Designing an antibody Fv against a Pseudomonas helix-turn-helix regulator

A lysine on one helix of this Pseudomonas helix-turn-helix transcriptional regulator meets both chains of the starting antibody, offering a positive charge to pair with and a hydrocarbon stem to pack against.

Target sequence: MPTIAVRLKIERKRLELTQAEMAERCGISREIWCRYEQGKGLPGSEVLQAFLKAGGNVHFVLSGESPAEETLLIERFRACPKVLQDAILRALKTEH

Starting antibody: VH: QVQLVQSGAEVKKPGASVKVSCETSGYDFTLYELSWVRQAPGHGLEWMGWIIPYYSVKNYAQKLQGRVTMTTDTSTSTAYMELRSLRSDDTAVYYCARDNEDTDVRDYWGQGTLVTVSS VL: DIQMTQSPSSVSASVGDRVTITCRASQGDEYFLAWFQHKPGKAPKLLIYAADKLQSGVPSRFSGSGSGTDFTLTISSLQPEDFATYYCQQDDDSSLTFGQGTRLEIK

Structure prediction before any mutation:
């Protein structure tokens, strides 16, 4: 399973922040942040809130998913004719 | 088991371009940083840049800005490094490498690709 | 960019000798300081990470130390397979920098 730790790292790098810069914005030491990126602890709600304020995608970090894309998919599916809806469901069922 | 398998050796003329591939397996390709490192004959290791496939986020070594492009193909789990406007001093062995999540250091290496730029 | 300077640039030594290689960084970030061994025709091999932690499968004759801007790799008793070039490397989160290398040669 891709870990929360891995997703924290790629979000930090997307934001173009060093571990020290991210830790400062989260009000913790660089060593503590580094432990989170190694999977040696989980950030608490205060750290995650600061991470969000720094531009981090908390939903992606926690779930590994993009909810905006899922929402669009559901909206477009519901707008499809029934025949196409059934075909889409058949394709998803056979591909695992 | 993480594996990185690179494309074969190439011979190029000055001014041409080269594109080296790094096909990966054994892990989720999209989530891990890949780096490119080269070594010219008689010289040390030189970092060229990194890419994170999920976002296509990348950073190149300053001396290579404008000449290097790193891309990925998620459908084949393959990374590419293209170096343009080749010069004789670009003759080197080129490596791709992936970070180890436990050490945060490049611990998985491709076998290397020799690129020769003949004058 | 961080500048990494290794010393010495080459060492001649015999099997059984103790060898010390140093690395000085222009800006210190010891947490991601690593040591690599590189032999011609092979990919670089990680020896030490986080300045002093031994990588799995690496013989215990290798050790690392240091903090701030000064770091040391020590090989306590050279073996024939240890003749190679050694690099320090630092990751500053935006780029990676290698030292210029230290060539360890048989005397």
């Amino acid at each position: 399973m891709p870990t929360i730790a891995v997703r924290l790292k790629i979000e930090r790098k997307r934001l173009e922040l060093t571990q020290a810069e991210m830790a400062e914005r989260c009000g913790i030491s660089r060593e503590i942040w580094c432990r989170y990126e190694q999977g040696k602890g989980l950030p608490g709600s205060e750290v995650l809130q600061a991470f969000l304020k720094a531009g981090g995608n908390v939903h992606f970090v926690l779930s590994g998913e993009s909810p905006a894309e899922e929402t669009l998919l559901i909206e477009r599916f519901r707008a499809c004719p029934k025949v196409l809806q059934d075909a889409i469901l058949r394709a998803l069922k056979t591909e695992h | 088991q993480v594996q990185l398998v690179q494309s074969g050796a190439e011979v190029k003329k000055p001014g041409a371009s080269v594109k080296v591939s790094c096909e990966t397996s054994g892990y989720d390709f999209t989530l891990y940083e890949l780096s490119w490192v080269r070594q010219a004959p008689g010289h040390g290791l030189e970092w060229m840049g990194w890419i994170i496939p999920y976002y296509s986020v990348k950073n190149y070594a300053q001396k290579l800005q404008g000449r290097v492009t790193m891309t990925t193909d998620t459908s084949t789990s393959t990374a590419y490094m293209e170096l343009r406007s080749l010069r004789s001093d670009d003759t080197a062995v080129y490596y791709c490498a992936r970070d180890n999540e436990d050490t945060d250091v490049r611990d998985y290496w491709g076998q290397g690709t020799l690129v020769t730029v003949s004058s | 960019d961080i500048q990494m300077t290794q010393s010495p640039s080459s060492v001649s030594a015999s099997v059984g000798d103790r060898v010390t290689i140093t690395c000085r960084a222009s800006q210190g970030d010891e947490y991601f300081l690593a040591w690599f061994q590189h032999k011609p025709g092979k990919a670089p091999k990680l020896l030490i990470y986080a300045a002093d932690k031994l990588q799995s499968g690496v013989p215990s004759r290798f050790s690392g130390s240091g903090s701030g801007t000064d770091f040391t790799l020590t090989i306590s008793s050279l073996q024939p397979e240890d003749f190679a070039t050694y690099y320090c490397q630092q990751d500053d989160d935006s780029s990676l920098t290698f030292g210029q290398g230290t060539r360890l040669e048989i005397k």

Antibody residues carry H: (heavy) or L: (light), while target residues, such as that lysine, Lys13, have no prefix. Numbering is sequential along each chain. All structures and effects here come from computation, with nothing measured experimentally. Each variant is built on and compared with the template, the best design so far.

What happens with H:D104Q and L:S94L? H:Asp104 forms a salt bridge with Lys9 but lies near the negative Glu37, and L:Ser94 has no steady contact.

Prediction: A gain, and this variant becomes the template. H:Gln104 hydrogen-bonds to Lys9 and touches Gln38, while L:Leu94 rests on Glu16 and Thr18. Reduced repulsion and added packing may both contribute.

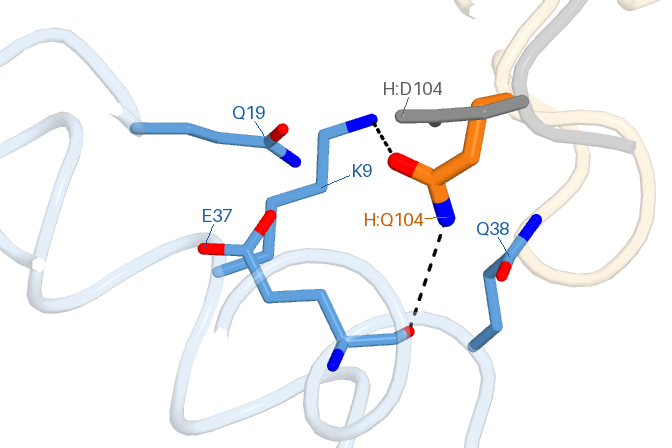
H:D104Q near Lys9, Glu37 and Gln38, with the old side chain gray, the new one orange and target residues blue. Each close-up shows one of several predicted models, with close polar atoms joined by dashes; a bond that most other predictions lack is treated as absent in the text.

What follows from H:Y32H, H:E101D, L:Y31F and L:D93L? Both heavy residues touch Val6, and L:Tyr31 meets Arg30 and Cys34. L:Asp93 pairs with Arg12, hydrogen-bonds with Lys13 and Gln19, and touches Thr18.

Prediction: A large loss. The complex cannot be modelled reliably, so contacts cannot show which mutation is responsible.

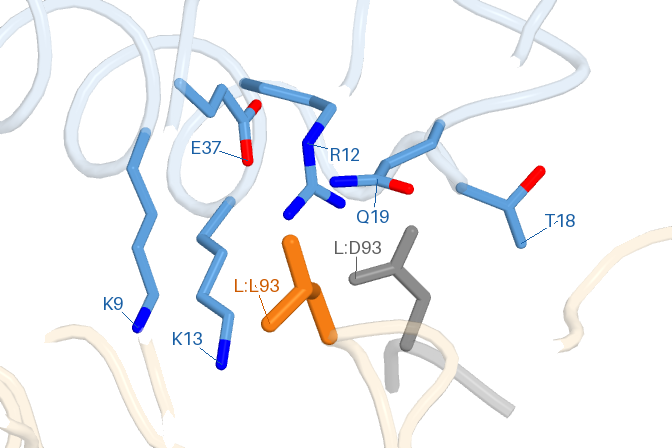
L:D93L with Arg12, Lys13, Thr18 and Gln19.

How do H:Y32V and H:E33Q fare? H:Tyr32 lies against Val6, and H:Glu33 forms a salt bridge with Lys13.

Prediction: This pair brings a loss. H:Val32 leaves Val6, H:Gln33 holds Lys13 by a hydrogen bond instead, and the antibody shifts, separating H:Asp99 from Lys9. Weaker charge pairing and lost packing are plausible causes.

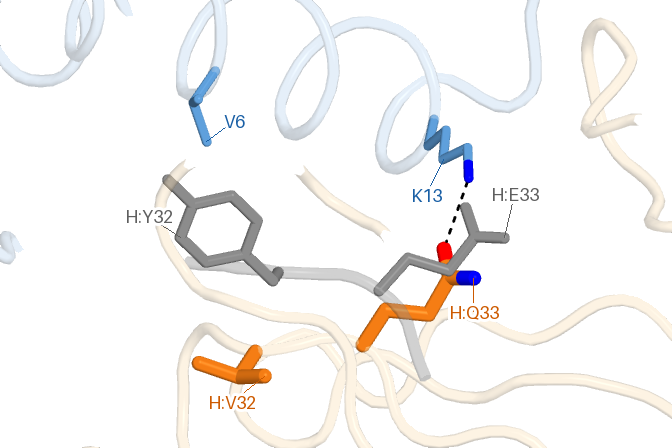
H:E33Q and H:Y32V beside Val6 and Lys13.

What about H:L31Y with L:D93G? H:Leu31 only grazes Val6, Arg7, Ile10 and Phe60, while L:Asp93 engages Arg12, Lys13, Thr18 and Gln19.

Prediction: A gain, and both mutations are kept. H:Tyr31 packs against Pro2 and Ile10. L:Gly93 gives up the salt bridge but bonds to Arg12 through its backbone, L:Asp92 pairs backbones with Gln19, and L:Leu94 adds Lys13 and Leu17. Glycine may let the loop settle better, though the tyrosine could matter as much.

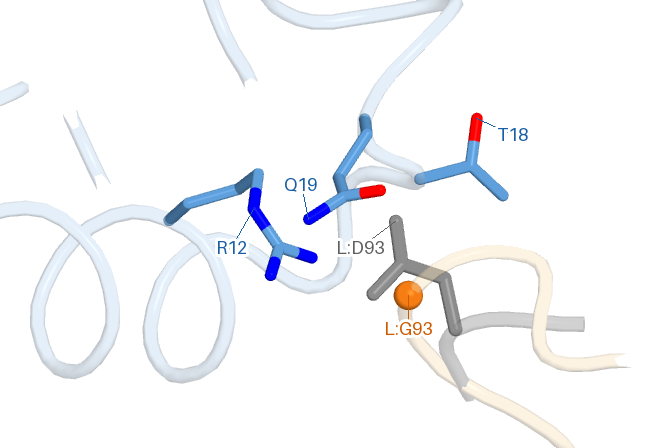
L:D93G beside Arg12, Thr18 and Gln19.

What do H:Y54F and L:Y31L do? H:Tyr54 touches Phe60, and L:Tyr31 now rests on the target's Glu31.

Prediction: Little changes, so the template stays. H:Phe54 contacts Ile10, Phe60 and Ser66, while L:Leu31 merely brushes Arg30. Nearby, L:Glu30 picks up Arg30 and L:Phe32 leaves Gln19, so the effects may cancel.

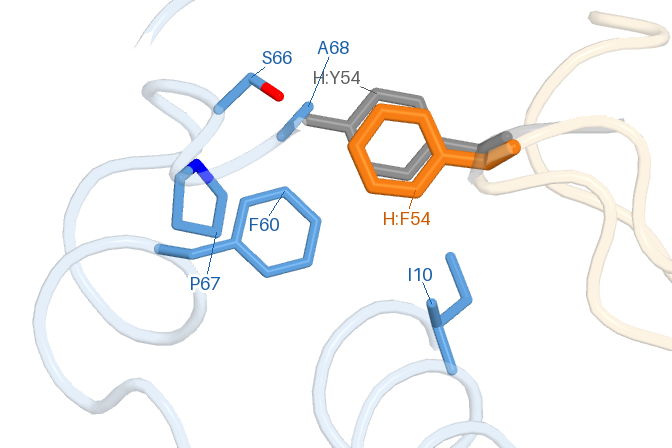
H:Y54F with Ile10, Phe60 and Ser66.

Where do H:Y54W and H:D99S lead? The tyrosine sits against Phe60, and the aspartate pairs with Lys9.

Prediction: Neither gain nor loss. H:Trp54 covers Ile10 and Phe60, perhaps compensating for the missing Lys9 salt bridge and a lost hydrogen bond from H:Tyr55 to Glu11.

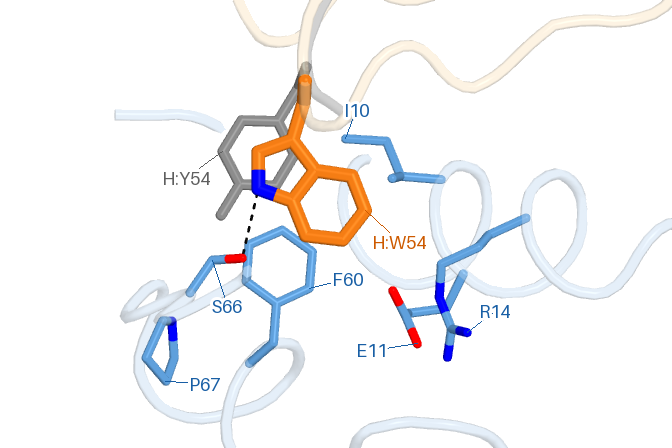
H:Y54W with Ile10, Glu11 and Phe60.

What if H:Y54F comes with H:E101V and L:F32G? H:Tyr54 contacts Phe60, H:Glu101 skims Gln38, and L:Phe32 lies on Gln19 and Cys34.

Prediction: The result is a gain, and all three enter the template. H:Phe54 spans Ile10 and Phe60, H:Val101 packs against Gln38, and H:Gln104 reaches Glu37, while L:Gly32 only grazes Arg30. Since H:Y54F earlier appears in a neutral variant, its new partners may matter more.

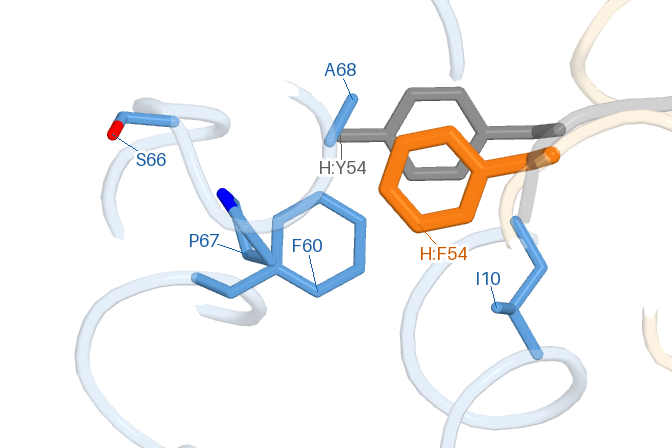
H:Y54F near Ile10, Phe60 and Ala68.

How does the template respond to H:V57L, H:D102E, L:E30R and L:D92N? H:Val57 touches Arg14, and the H:Asp102 backbone bonds to Gln38. L:Glu30 has no lasting contact, and L:Asp92 meets Thr18 and the Gln19 backbone.

Prediction: With a gain, so all four are carried forward. H:Leu57 reaches Lys13 as well as Arg14, and contacts at the other mutated positions are unchanged. The longer hydrophobic side chain may help, as may the altered light-chain charge.

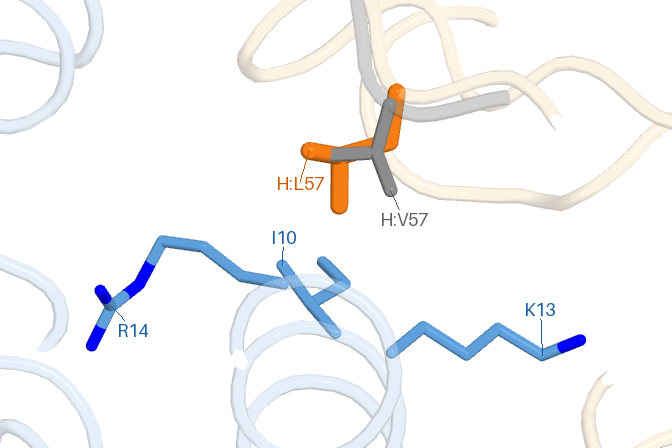
H:V57L beside Ile10, Lys13 and Arg14.

What comes of H:K58T and H:D107L? Neither original residue touches the target consistently.

Prediction: No real change, and neither is kept. The replacements also make no steady contact, which probably explains the indifference.

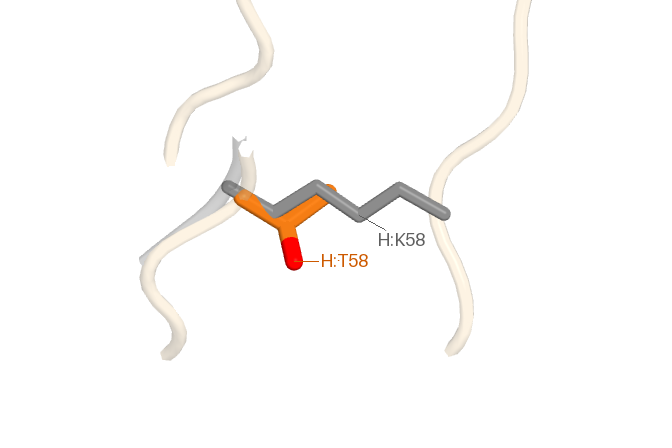
H:K58T, with no target residue close enough to draw.

What about H:Y31L, H:W50D, H:Q104Y and L:G93Q together? H:Tyr31 covers Pro2 and Ile10, H:Trp50 lies against Lys13, and H:Gln104 holds Glu37 and Gln38. The L:Gly93 backbone bonds to Arg12 and Lys13.

Prediction: A large loss, despite a salt bridge from H:Asp50 to Lys13 and hydrogen bonds from H:Tyr104 to Gln19 and Glu37. H:Leu31 misses Pro2, L:Gln93 presses on Gln19, and L:Asn92 loses its backbone bond there. New polar contacts apparently cannot repay the disturbed packing and loop fit.

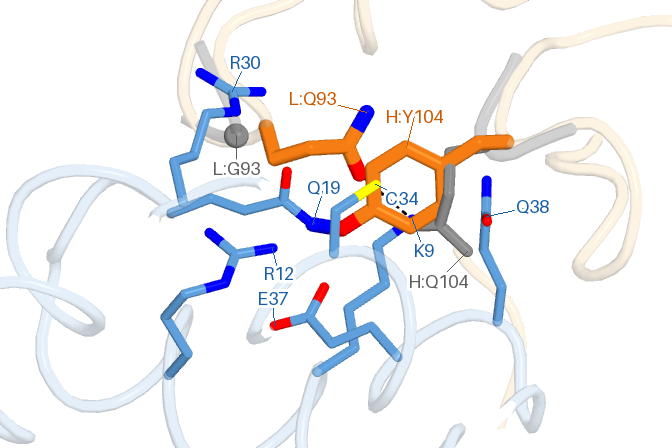
H:Q104Y and L:G93Q among Arg12, Gln19, Glu37 and Gln38.

How do H:P53A and L:Y31L compare with the template? H:Pro53 has no stable contact, while L:Tyr31 rests on Arg30 and Glu31 and hydrogen-bonds to the latter.

Prediction: They come out about level. L:Leu31 keeps the packing without the hydrogen bond, suggesting that this bond adds little, and H:Ala53 stays uninvolved.

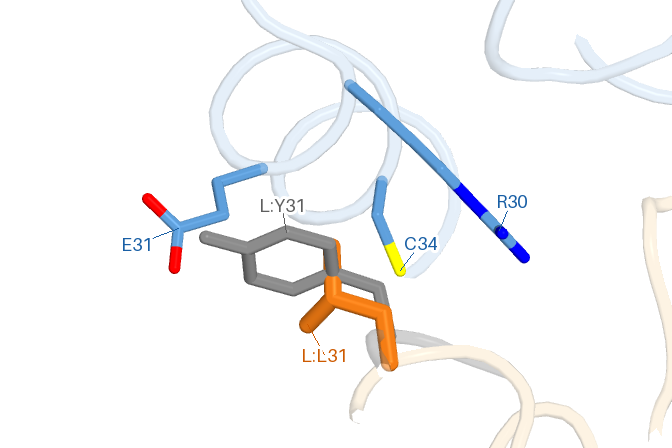
L:Y31L near the target's Arg30, Glu31 and Cys34.

What is the effect of H:F54R and L:G93K? H:Phe54 sits on Ile10 and Phe60, and L:Gly93 bonds to Arg12 and Lys13.

Prediction: A loss follows. H:Arg54 keeps those contacts and adds Ala68 and the Ser66 backbone. L:Lys93 trades the Lys13 bond for contact with Gln19, and H:Gln104 leaves Glu37. Added positive charge may suit this basic surface poorly, or the lysine may crowd its loop.

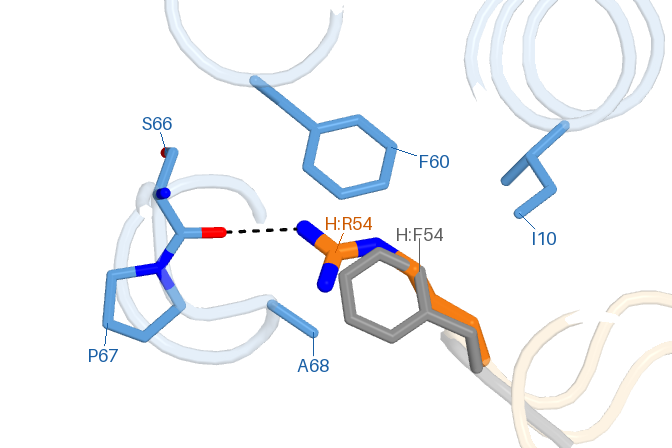
H:F54R with Ile10, Phe60, Ser66 and Ala68.

What do H:I52L, H:L57M, H:D99E and L:L94I bring? H:Ile52 touches Ile10, H:Leu57 meets Lys13 and Arg14, and H:Asp99 pairs with Lys9. L:Leu94 covers Lys13, Glu16, Leu17 and Thr18.

Prediction: These conservative mutations add up to a loss. The heavy-chain replacements keep their partners, but L:Ile94 misses Lys13 and H:Gln104 releases Glu37. Side-chain shape seems to matter even when chemistry is preserved.

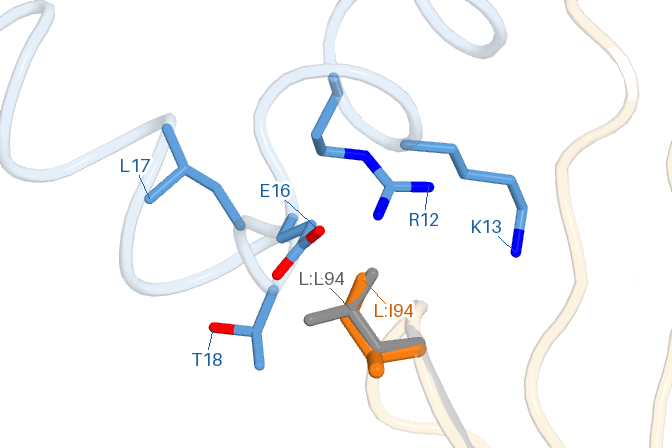
L:L94I beside Lys13, Glu16, Leu17 and Thr18.

What happens when L:Y31L accompanies L:S95R? The tyrosine contacts Arg30 and Glu31, and the serine has no regular partner.

Prediction: Essentially no change. Leucine again preserves the packing and L:Arg95 finds no partner, so both positions appear tolerant.

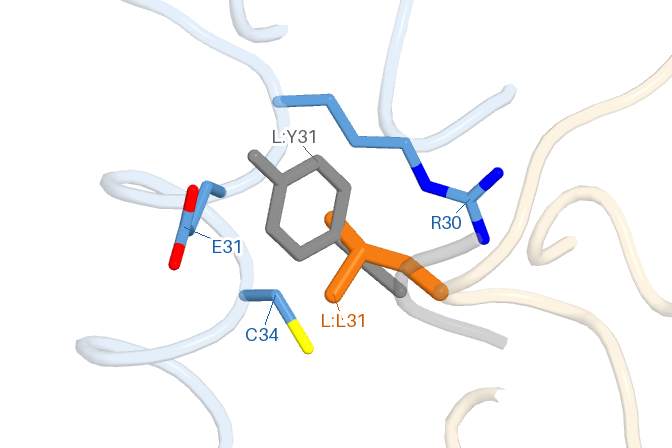
L:Y31L with the target's Arg30, Glu31 and Cys34.

How about L:D29G with L:G93F? L:Asp29 forms a salt bridge with Arg30, and L:Gly93 bonds to Arg12 and Lys13.

Prediction: This variant registers a loss. The salt bridge disappears, and L:Phe93 lies against Gln19 and Arg30 but drops the Lys13 bond. L:Asn92 also loses its backbone bond to Gln19. Either the missing charge or the added bulk could be responsible.

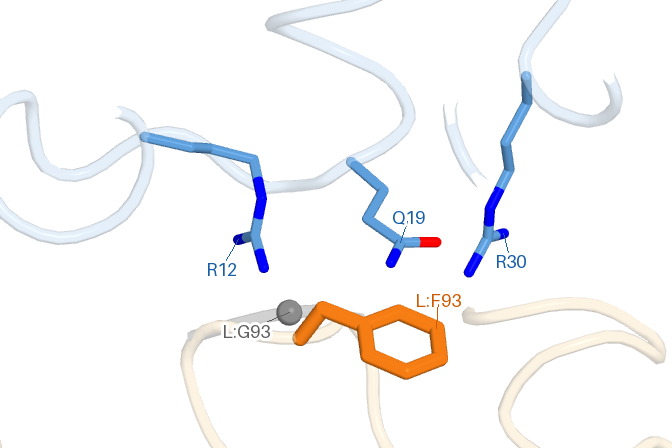
L:G93F among Arg12, Gln19 and Arg30.

What do H:Y32F and H:F54Y yield? H:Tyr32 rests on Val6, and H:Phe54 on Ile10 and Phe60.

Prediction: A near tie, leaving the template in place. Both rings keep their contacts, so the hydroxyl probably matters little at either position.

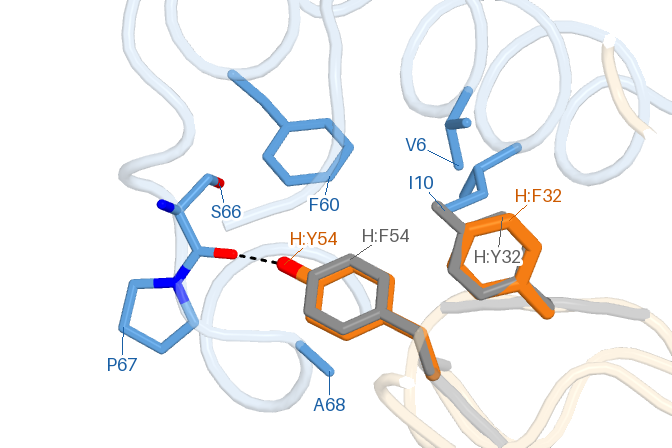
H:F54Y and H:Y32F with Val6, Ile10 and Phe60.

Where do H:Q104Y, L:G93Y and L:L94W take the design? H:Gln104 holds Glu37 and Gln38, L:Gly93 bonds to Arg12 and Lys13, and L:Leu94 covers Lys13 and Glu16 through Thr18.

Prediction: To a large loss. H:Tyr104 bonds to Gln19 and Glu37, and L:Tyr93 meets Gln19 and Arg30, but L:Trp94 misses Leu17 and Thr18. H:Tyr32, H:Ile52 and H:Val101 lose their packing too, suggesting that the bulky rings disturb the wider fit.

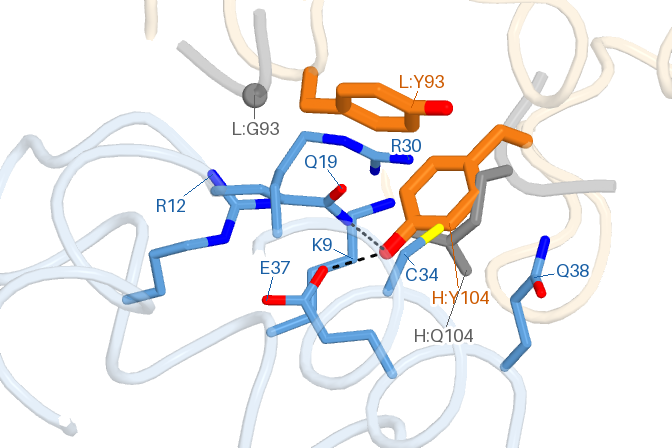
H:Q104Y and L:G93Y near Gln19, Arg30, Glu37 and Gln38.

The best design overall, a large predicted gain over the start with a confidently modelled interface, carries H:L31Y, H:Y54F, H:V57L, H:E101V, H:D102E, H:D104Q, L:E30R, L:F32G, L:D92N, L:D93G and L:S94L.

Final antibody: VH: QVQLVQSGAEVKKPGASVKVSCETSGYDFTYYELSWVRQAPGHGLEWMGWIIPFYSLKNYAQKLQGRVTMTTDTSTSTAYMELRSLRSDDTAVYYCARDNVETQVRDYWGQGTLVTVSS VL: DIQMTQSPSSVSASVGDRVTITCRASQGDRYGLAWFQHKPGKAPKLLIYAADKLQSGVPSRFSGSGSGTDFTLTISSLQPEDFATYYCQQDNGLSLTFGQGTRLEIK

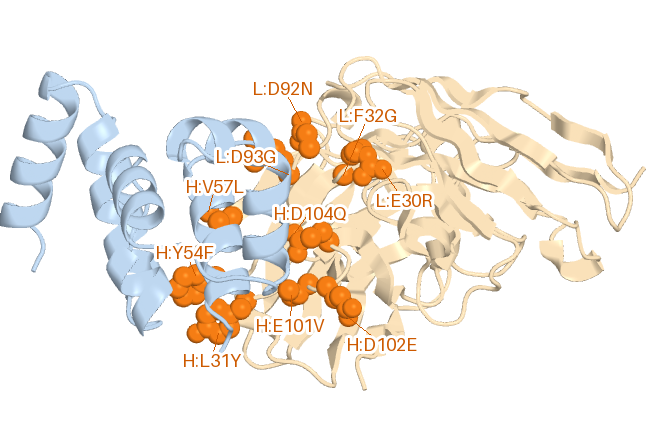
The final complex, with the target pale blue, the antibody pale orange and side chains that differ from the start as orange spheres.

Because mutations arrive in groups, the preferences of single positions remain inferences. The predictions favor acidic partners for the target's basic residues: H:Glu33 for Lys13, L:Asp29 for Arg30 and, less strictly, H:Asp99 for Lys9. They also favor hydrophobic cover across Pro2, Val6, Ile10, Lys13 and Phe60, with aromatic rings at H:31, H:32, H:50 and H:54, isoleucine at H:52, and leucines at H:57 and L:94. Neutral glutamine at H:104 suits the neighborhood of Glu37, while glycine at L:93 appears to let the loop backbone bond with Arg12, Lys13 and Gln19.

The predictions argue against giving that glycine a side chain, since every variant that does so shows a loss. Tyrosine at H:104, aspartate at H:50, arginine at H:54 and tryptophan at L:94 likewise appear only in predicted losses, even where they add contacts of their own.